# Side-chain edits in a nanobody against a Bacteroidota mRNA interferase

Let's begin with the surface the binder covers. Our target, an mRNA interferase from Bacteroidota, presents strands bearing leucine, isoleucine and proline, bordered by largely polar loops.

The target sequence is: MKAQFDIWLANLNPSKGTEPGKIRPVVIIQSDLLNKVGHPSTLVCPITSQLSEEENVLRVKLDTFGTGLEQDSEVLIDQIRALDNQRLLQRLGKIGADQSEELLWKLKAILDI

The starting nanobody is: QLQLVESGGGLVQAGGSLRLSCTASGSTDGMGWFRQGPGKEREFVAYIDFDDGATYYADSVKGRFTISRDNAKNTLYLQMNSLKSEDTAVYYCAAFYYRGGATEQVWGKGTRVTVSS

Computed backbone of the complex, before any changes:
């Protein structure tokens, strides 16, 4: 069962322009209220191994501990999208409590809520 | 159009090993294996990202299957060890590449693996 703040491998194809594509990890940002009832789509943010040099509101840094990722990575919070549940291929791990708090804070900031 | 040529499928006894190959006709950004067993939906098996080299496996094959590539030959491999009857499926190679401002994917025709008990 998928849950909020899980990391999953996902098929993001097709994609266009600056959209992250191919198969890559994503973090589930969708509330467990929806996950528990089997909502047919899932809100996610993609993850990249292309690290930024400076702190910024568009990124949350992740390490390999507990995440199931092979390399240090960052969440792309401005690339939020909905995926059909069939695009979620395999659970890899989850983000930690501090990272989830930062993720929610930055999501609120970019959504101006 | 990018083309994928698969090989290596066959009949093997439980506990045995088999190596699948898939050659792409051009450069790709990542490649993977999916499979479809009798009466089942197609499912993810393994993927390798050519940009950072990261590998990913379905839990059902982790520790038994190894995905790898030969960059010089545009060739993807799947080494399958400790095969079980539930590994019986048609195995499909998939490739992912950027063309025309979009990321696209292409499938091979599949190669049959039968694991007898």

Every structure and effect we discuss is computed, with no experimental confirmation. Numbering runs sequentially along each chain, without an antibody scheme. Each candidate makes one edit to the running best, initially the starting nanobody.

Candidate 1. Here Q105M sharply lowers predicted binding. Gln105, in the binder's third binding loop, CDR3, hydrogen-bonds to target Asn11. Methionine has similar reach but no amide, and only grazes Asn11. The binder also loses Phe34's packing against target Ile23 and Gly101's backbone bond to target Gly17, so the amide may help position its surroundings. We keep glutamine.

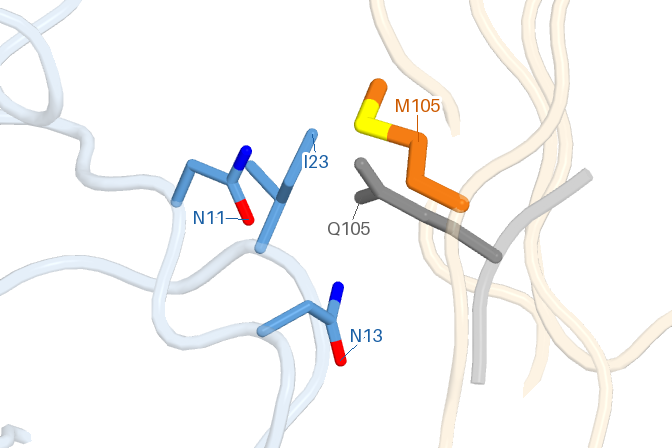
Q105M, with the old side chain in gray, the new in orange, and target Asn11, Asn13 and Ile23 in blue. In every panel, a dashed line is a polar contact in that particular model; only those that persist from model to model count as bonds in the text.

Candidate 2. Q105H is predicted to render the binder far less potent at binding than the running best. Histidine can form hydrogen bonds, but its ring may not reach target Asn11 as glutamine does. That remains a guess, since this variant cannot be placed reliably on the target.

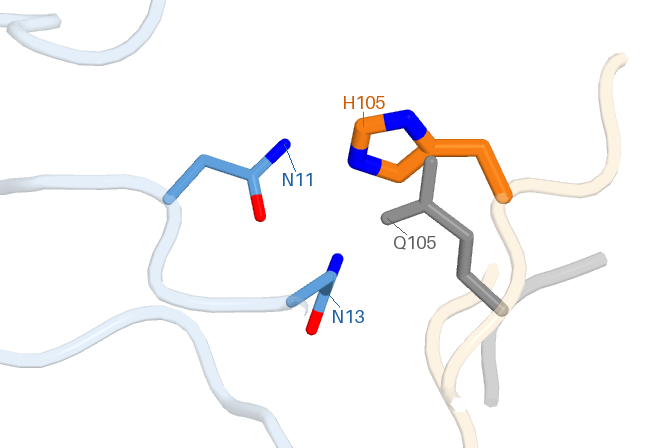
Q105H beside target Asn11 and Asn13.

Candidate 3. Predicted binding with T103Y holds. In CDR3, Thr103 bonds to target Ser15 through both backbone and side chain. Tyrosine keeps the backbone bond and trades the other for packing against target Gly21 and Lys22, while binder Phe96 also meets Lys22. These changes may cancel, and we leave the edit behind.

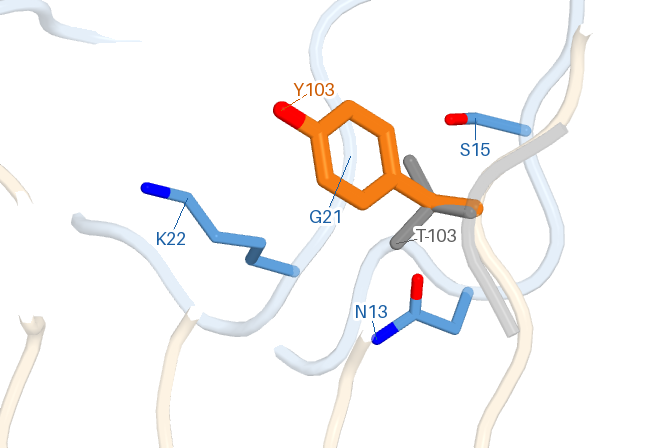
T103Y with target Asn13, Ser15, Gly21 and Lys22.

Candidate 4. According to the structural model, A102Q decreases binding. Ala102, also in CDR3, brushes target Ser15 and Lys16, whereas glutamine finds no lasting partner. The binder shifts, and its Phe96 loses contact with target Asn13. Perhaps the longer side chain is awkward to accommodate, so alanine stays.

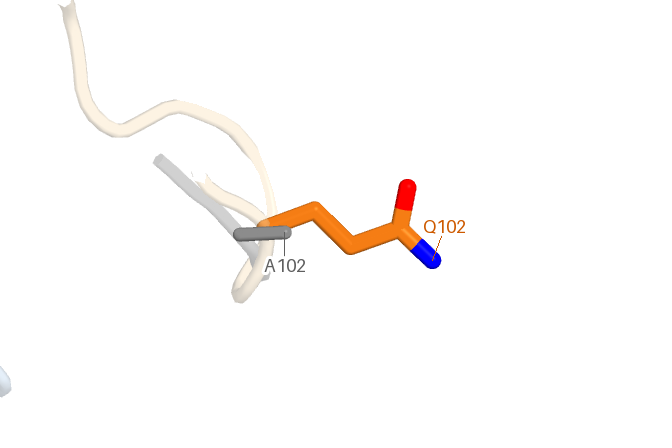
A102Q, with the old binder laid onto the new pose and no target residue near enough to draw.

Candidate 5. Consider Y47Q, which greatly worsens predicted binding. Tyr47, in the framework just before the binder's CDR2, rests against target Ile23. With glutamine, no dependable bound arrangement emerges. A flexible, polar side chain is probably a poor substitute for a broad ring over this hydrophobic spot.

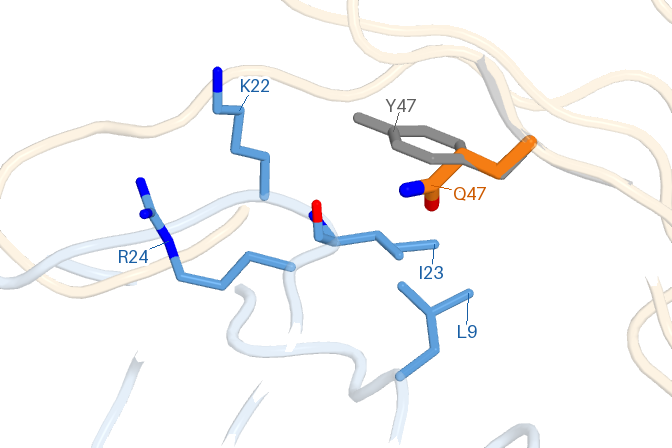
Y47Q laid onto the earlier design's pose, with target Leu9, Lys22, Ile23 and Arg24.

Candidate 6. Here D29I keeps predicted binding steady. Asp29, in CDR1, only skims target Lys22. Isoleucine packs against that lysine, as binder Asp49 now does, but the backbone bond from binder Gly101 to target Gly17 disappears. The exchange brings no evident advantage, and we retain aspartate.

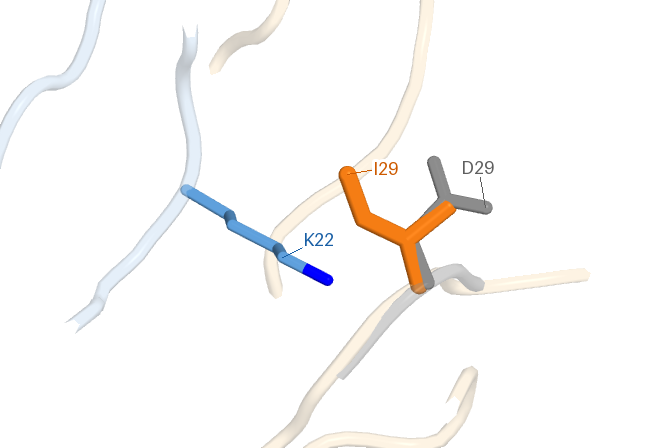
D29I next to target Lys22.

Candidate 7. T103S is predicted to make the binder more potent at binding than the running best. Serine preserves threonine's bonds to target Ser15 and adds others to Asn13 and the Ser15 backbone. Binder Tyr98 engages target Gly21, while binder Phe96 trades contact with Asn13 for Lys22. Dropping the methyl group may let the hydroxyl settle closer to this target loop. We carry serine forward.

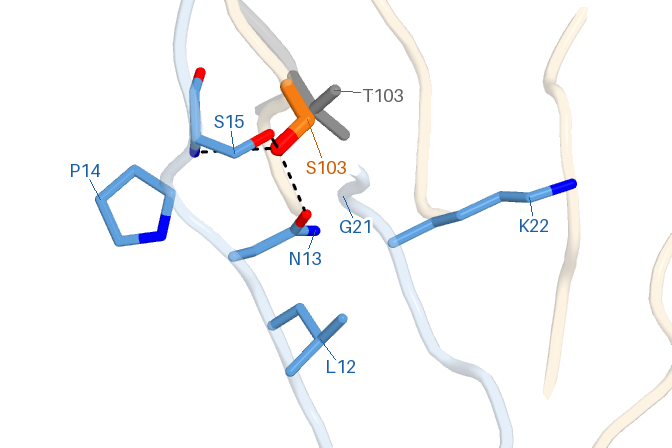
T103S among target Leu12, Asn13, Pro14, Ser15, Gly21 and Lys22.

Candidate 8. Computed binding with F96D improves. Phe96, near the start of CDR3, lies against target Lys22 and Ile23. Aspartate keeps the lysine contact and hydrogen-bonds to target Asn13 and the Ile23 backbone, suggesting that this spot offers polar partners a phenyl ring cannot use. Nearby contacts rearrange too: binder Asp29 gains a backbone hydrogen bond to Lys22, while binder Glu104 loses one to Asn13. The running best now carries both Asp96 and Ser103.

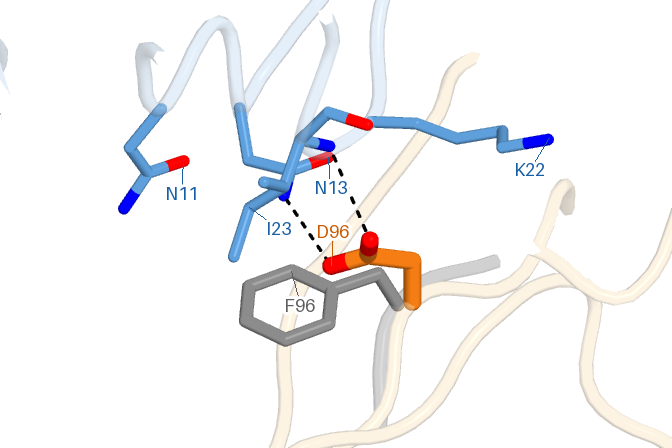
F96D with target Asn11, Asn13, Lys22 and Ile23.

Candidate 9. According to the structural model, Y56D greatly decreases binding. Tyr56, at the far end of CDR2, covers target Leu9, Pro25 and Leu92. The aspartate variant has no trustworthy placement, so we can only infer that removing the ring and bringing a charge to this hydrophobic patch is costly.

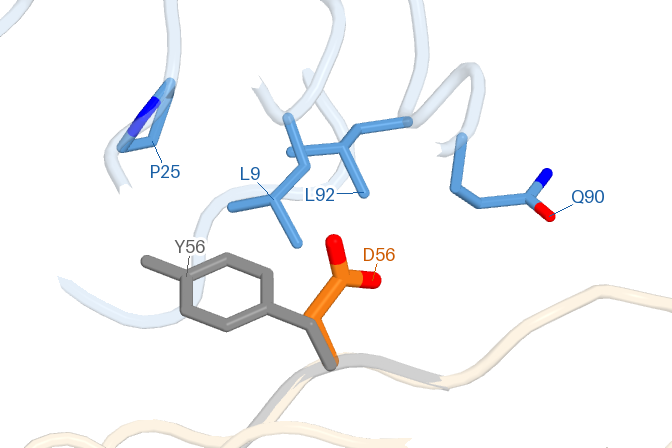
Y56D laid onto the earlier design's pose, with target Leu9, Pro25, Gln90 and Leu92.

Candidate 10. Consider S103D, which tends to leave predicted binding alone. Aspartate gives up serine's bond to target Asn13, but still bonds to Ser15, adds a bond to the Gly21 backbone and packs against Lys22. Binder Asp29 and Tyr98 each lose a contact with that lysine. The alternative network seems about as good, and serine stays.

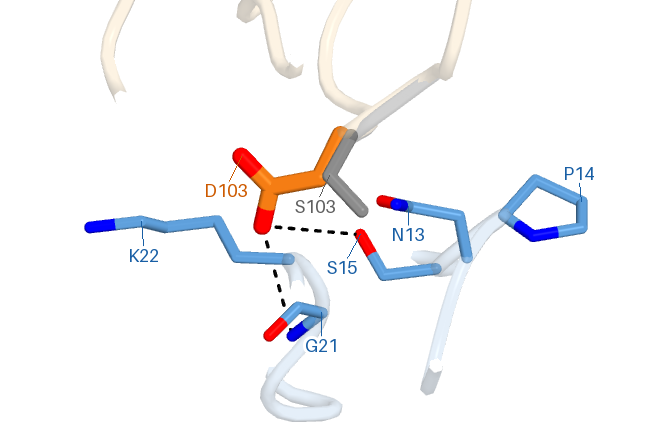
S103D facing target Asn13, Pro14, Ser15, Gly21 and Lys22.

Candidate 11. Here S103T keeps modelled binding about level. Threonine retains the backbone pairing with target Ser15 and leans on Lys22, but lacks serine's other hydrogen bonds. Notice that undoing an earlier improvement now costs little, which the contacts alone do not explain. Possibly binder Asp96, with its own bond to target Asn13, makes serine less important. We continue with serine.

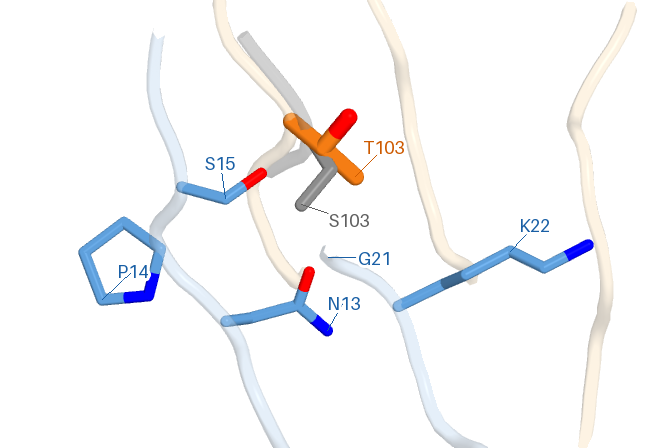
S103T alongside target Asn13, Pro14, Ser15, Gly21 and Lys22.

Candidate 12. D96S is expected to leave the binder far less potent at binding than the running best. Serine still bonds to target Asn13 and touches Lys22, but misses the Ile23 backbone. Binder Asp29, Tyr98 and Ser103 each lose a contact as well. Being small and polar is apparently insufficient: aspartate's reach, or its charge near the lysine, probably matters.

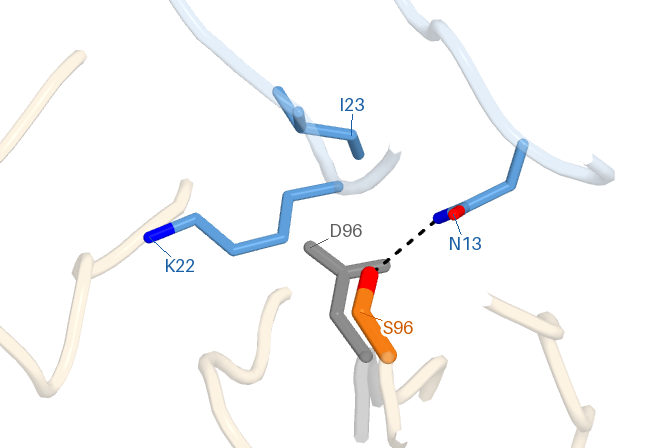
D96S with target Asn13, Lys22 and Ile23.

Candidate 13. Predicted binding with E104S holds. At this CDR3 position, glutamate and serine alike make only glancing contact with target Asn13. This acidic side chain therefore appears to contribute little, and the running best is unchanged.

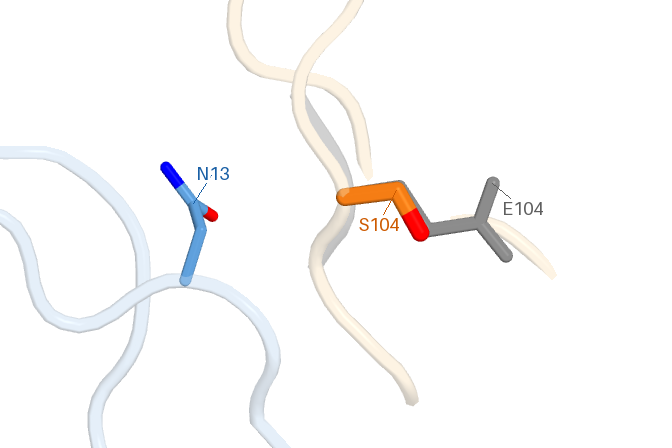
E104S near target Asn13.

Candidate 14. According to the structural model, A102N leaves binding essentially unaffected. Asparagine turns alanine's light touch on target Ser15 and Lys16 into packing and bonds to the Gly17 backbone. It seems to fit better than the longer glutamine, yet the added contacts bring no clear gain, perhaps because the amide must give up water to make them. We keep alanine.

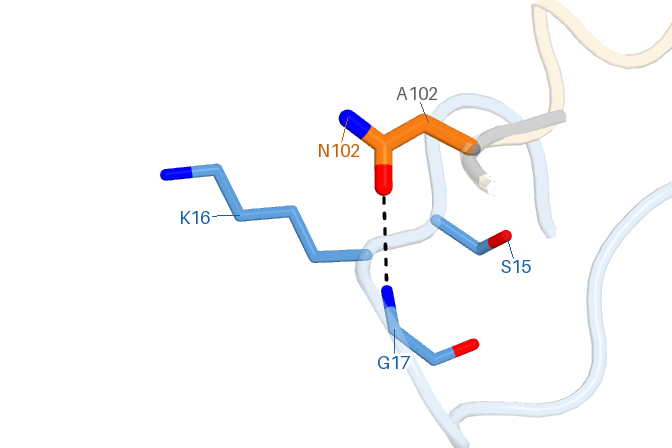
A102N beside target Ser15, Lys16 and Gly17.

Candidate 15. Consider Y56V, which severely worsens computed binding. Valine still reaches target Leu9 and Leu92 and adds Gln90, but loses tyrosine's contact with Pro25. Binder Asp29 and Asp59 also lose contacts. Hydrophobic character alone seems inadequate here, and the patch may need the breadth of a ring.

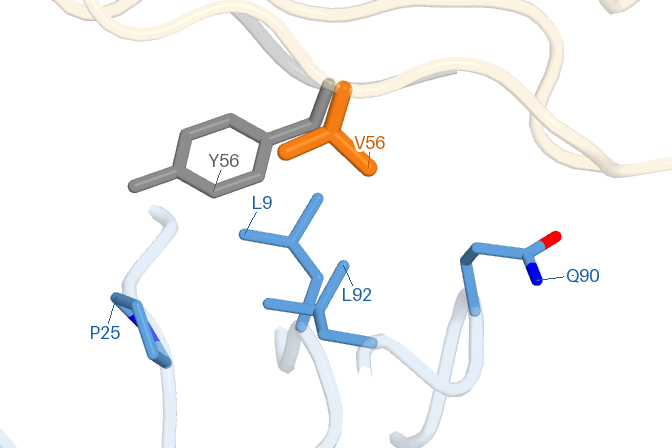
Y56V with target Leu9, Pro25, Gln90 and Leu92.

Candidate 16. Here Y47F keeps predicted binding steady. Phenylalanine sits against target Ile23 as tyrosine does, suggesting that the ring matters more than the hydroxyl. Binder Asp29, Tyr98 and Ser103 lose the same contacts as with D96S, so those losses alone are unlikely to explain that earlier drop. Tyrosine stays.

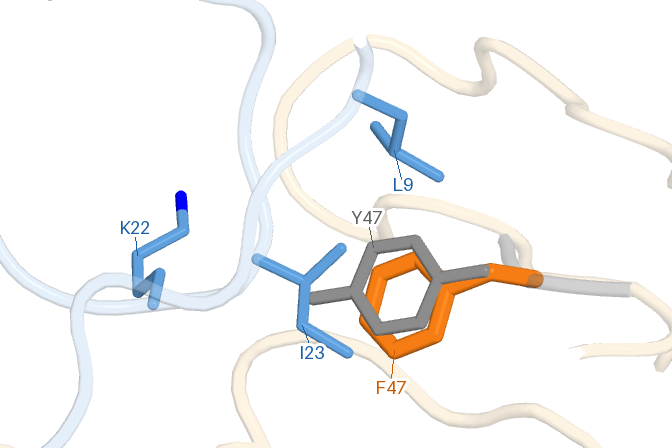
Y47F among target Leu9, Lys22 and Ile23.

Candidate 17. Y56F is predicted to leave the binder about as potent at binding as the running best. Phenylalanine preserves the packing against target Leu9, Pro25 and Leu92. Again the hydroxyl looks dispensable, but removing it offers no advantage, so we keep tyrosine.

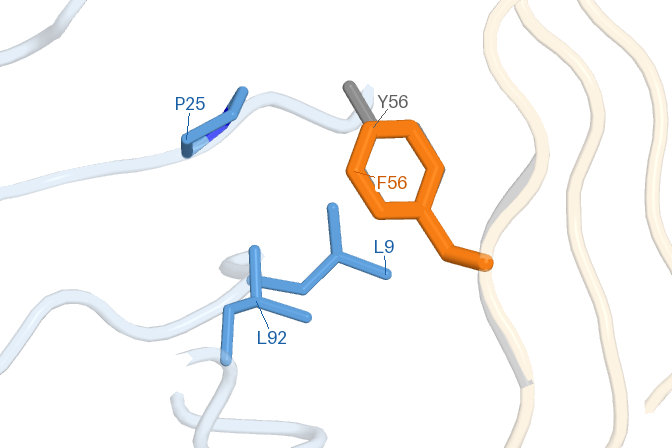
Y56F against target Leu9, Pro25 and Leu92.

The best design overall is candidate 8, which combines T103S and F96D. It has a confidently modelled interface and far better predicted binding than the start.

Its sequence is: QLQLVESGGGLVQAGGSLRLSCTASGSTDGMGWFRQGPGKEREFVAYIDFDDGATYYADSVKGRFTISRDNAKNTLYLQMNSLKSEDTAVYYCAADYYRGGASEQVWGKGTRVTVSS

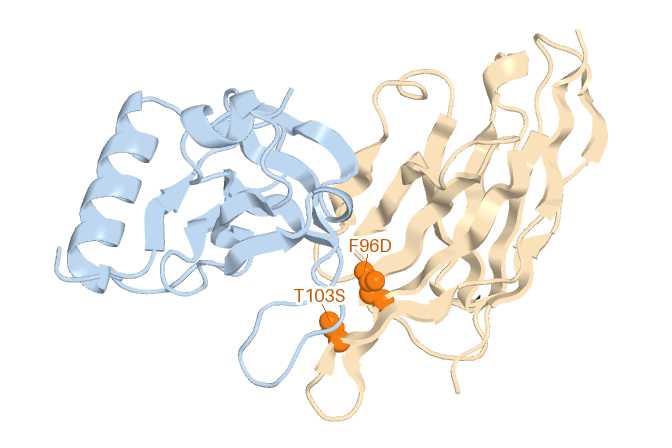
The whole final complex, with the target pale blue, the binder pale orange and side chains that differ from the start as orange spheres.

So what does this target want? Over its strands, the predictions favor aromatic rings, either tyrosine or phenylalanine: binder position 47 against target Ile23, and position 56 across target Leu9, Pro25 and Leu92. In CDR3, they favor well-placed polar groups, with Asp96 linking target Asn13 to the Ile23 backbone and Gln105 meeting target Asn11. Binder position 103 is more forgiving. Every residue tried there pairs its backbone with target Ser15, and serine's advantage over threonine shows only while the binder has Phe96.

Other binder contacts remain untested by edits, including Phe34 and Phe44 on the strands and the salt bridges from Asp49 and Asp51 to target Lys22. The predictions argue against losing the ring at binder position 47 or 56, and against serine at 96, glutamine at 102, or methionine or histidine at 105. Extra contacts at 29 and 102 earn little, so the favored design keeps broad rings on the hydrophobic strands and precise hydrogen bonds beside them.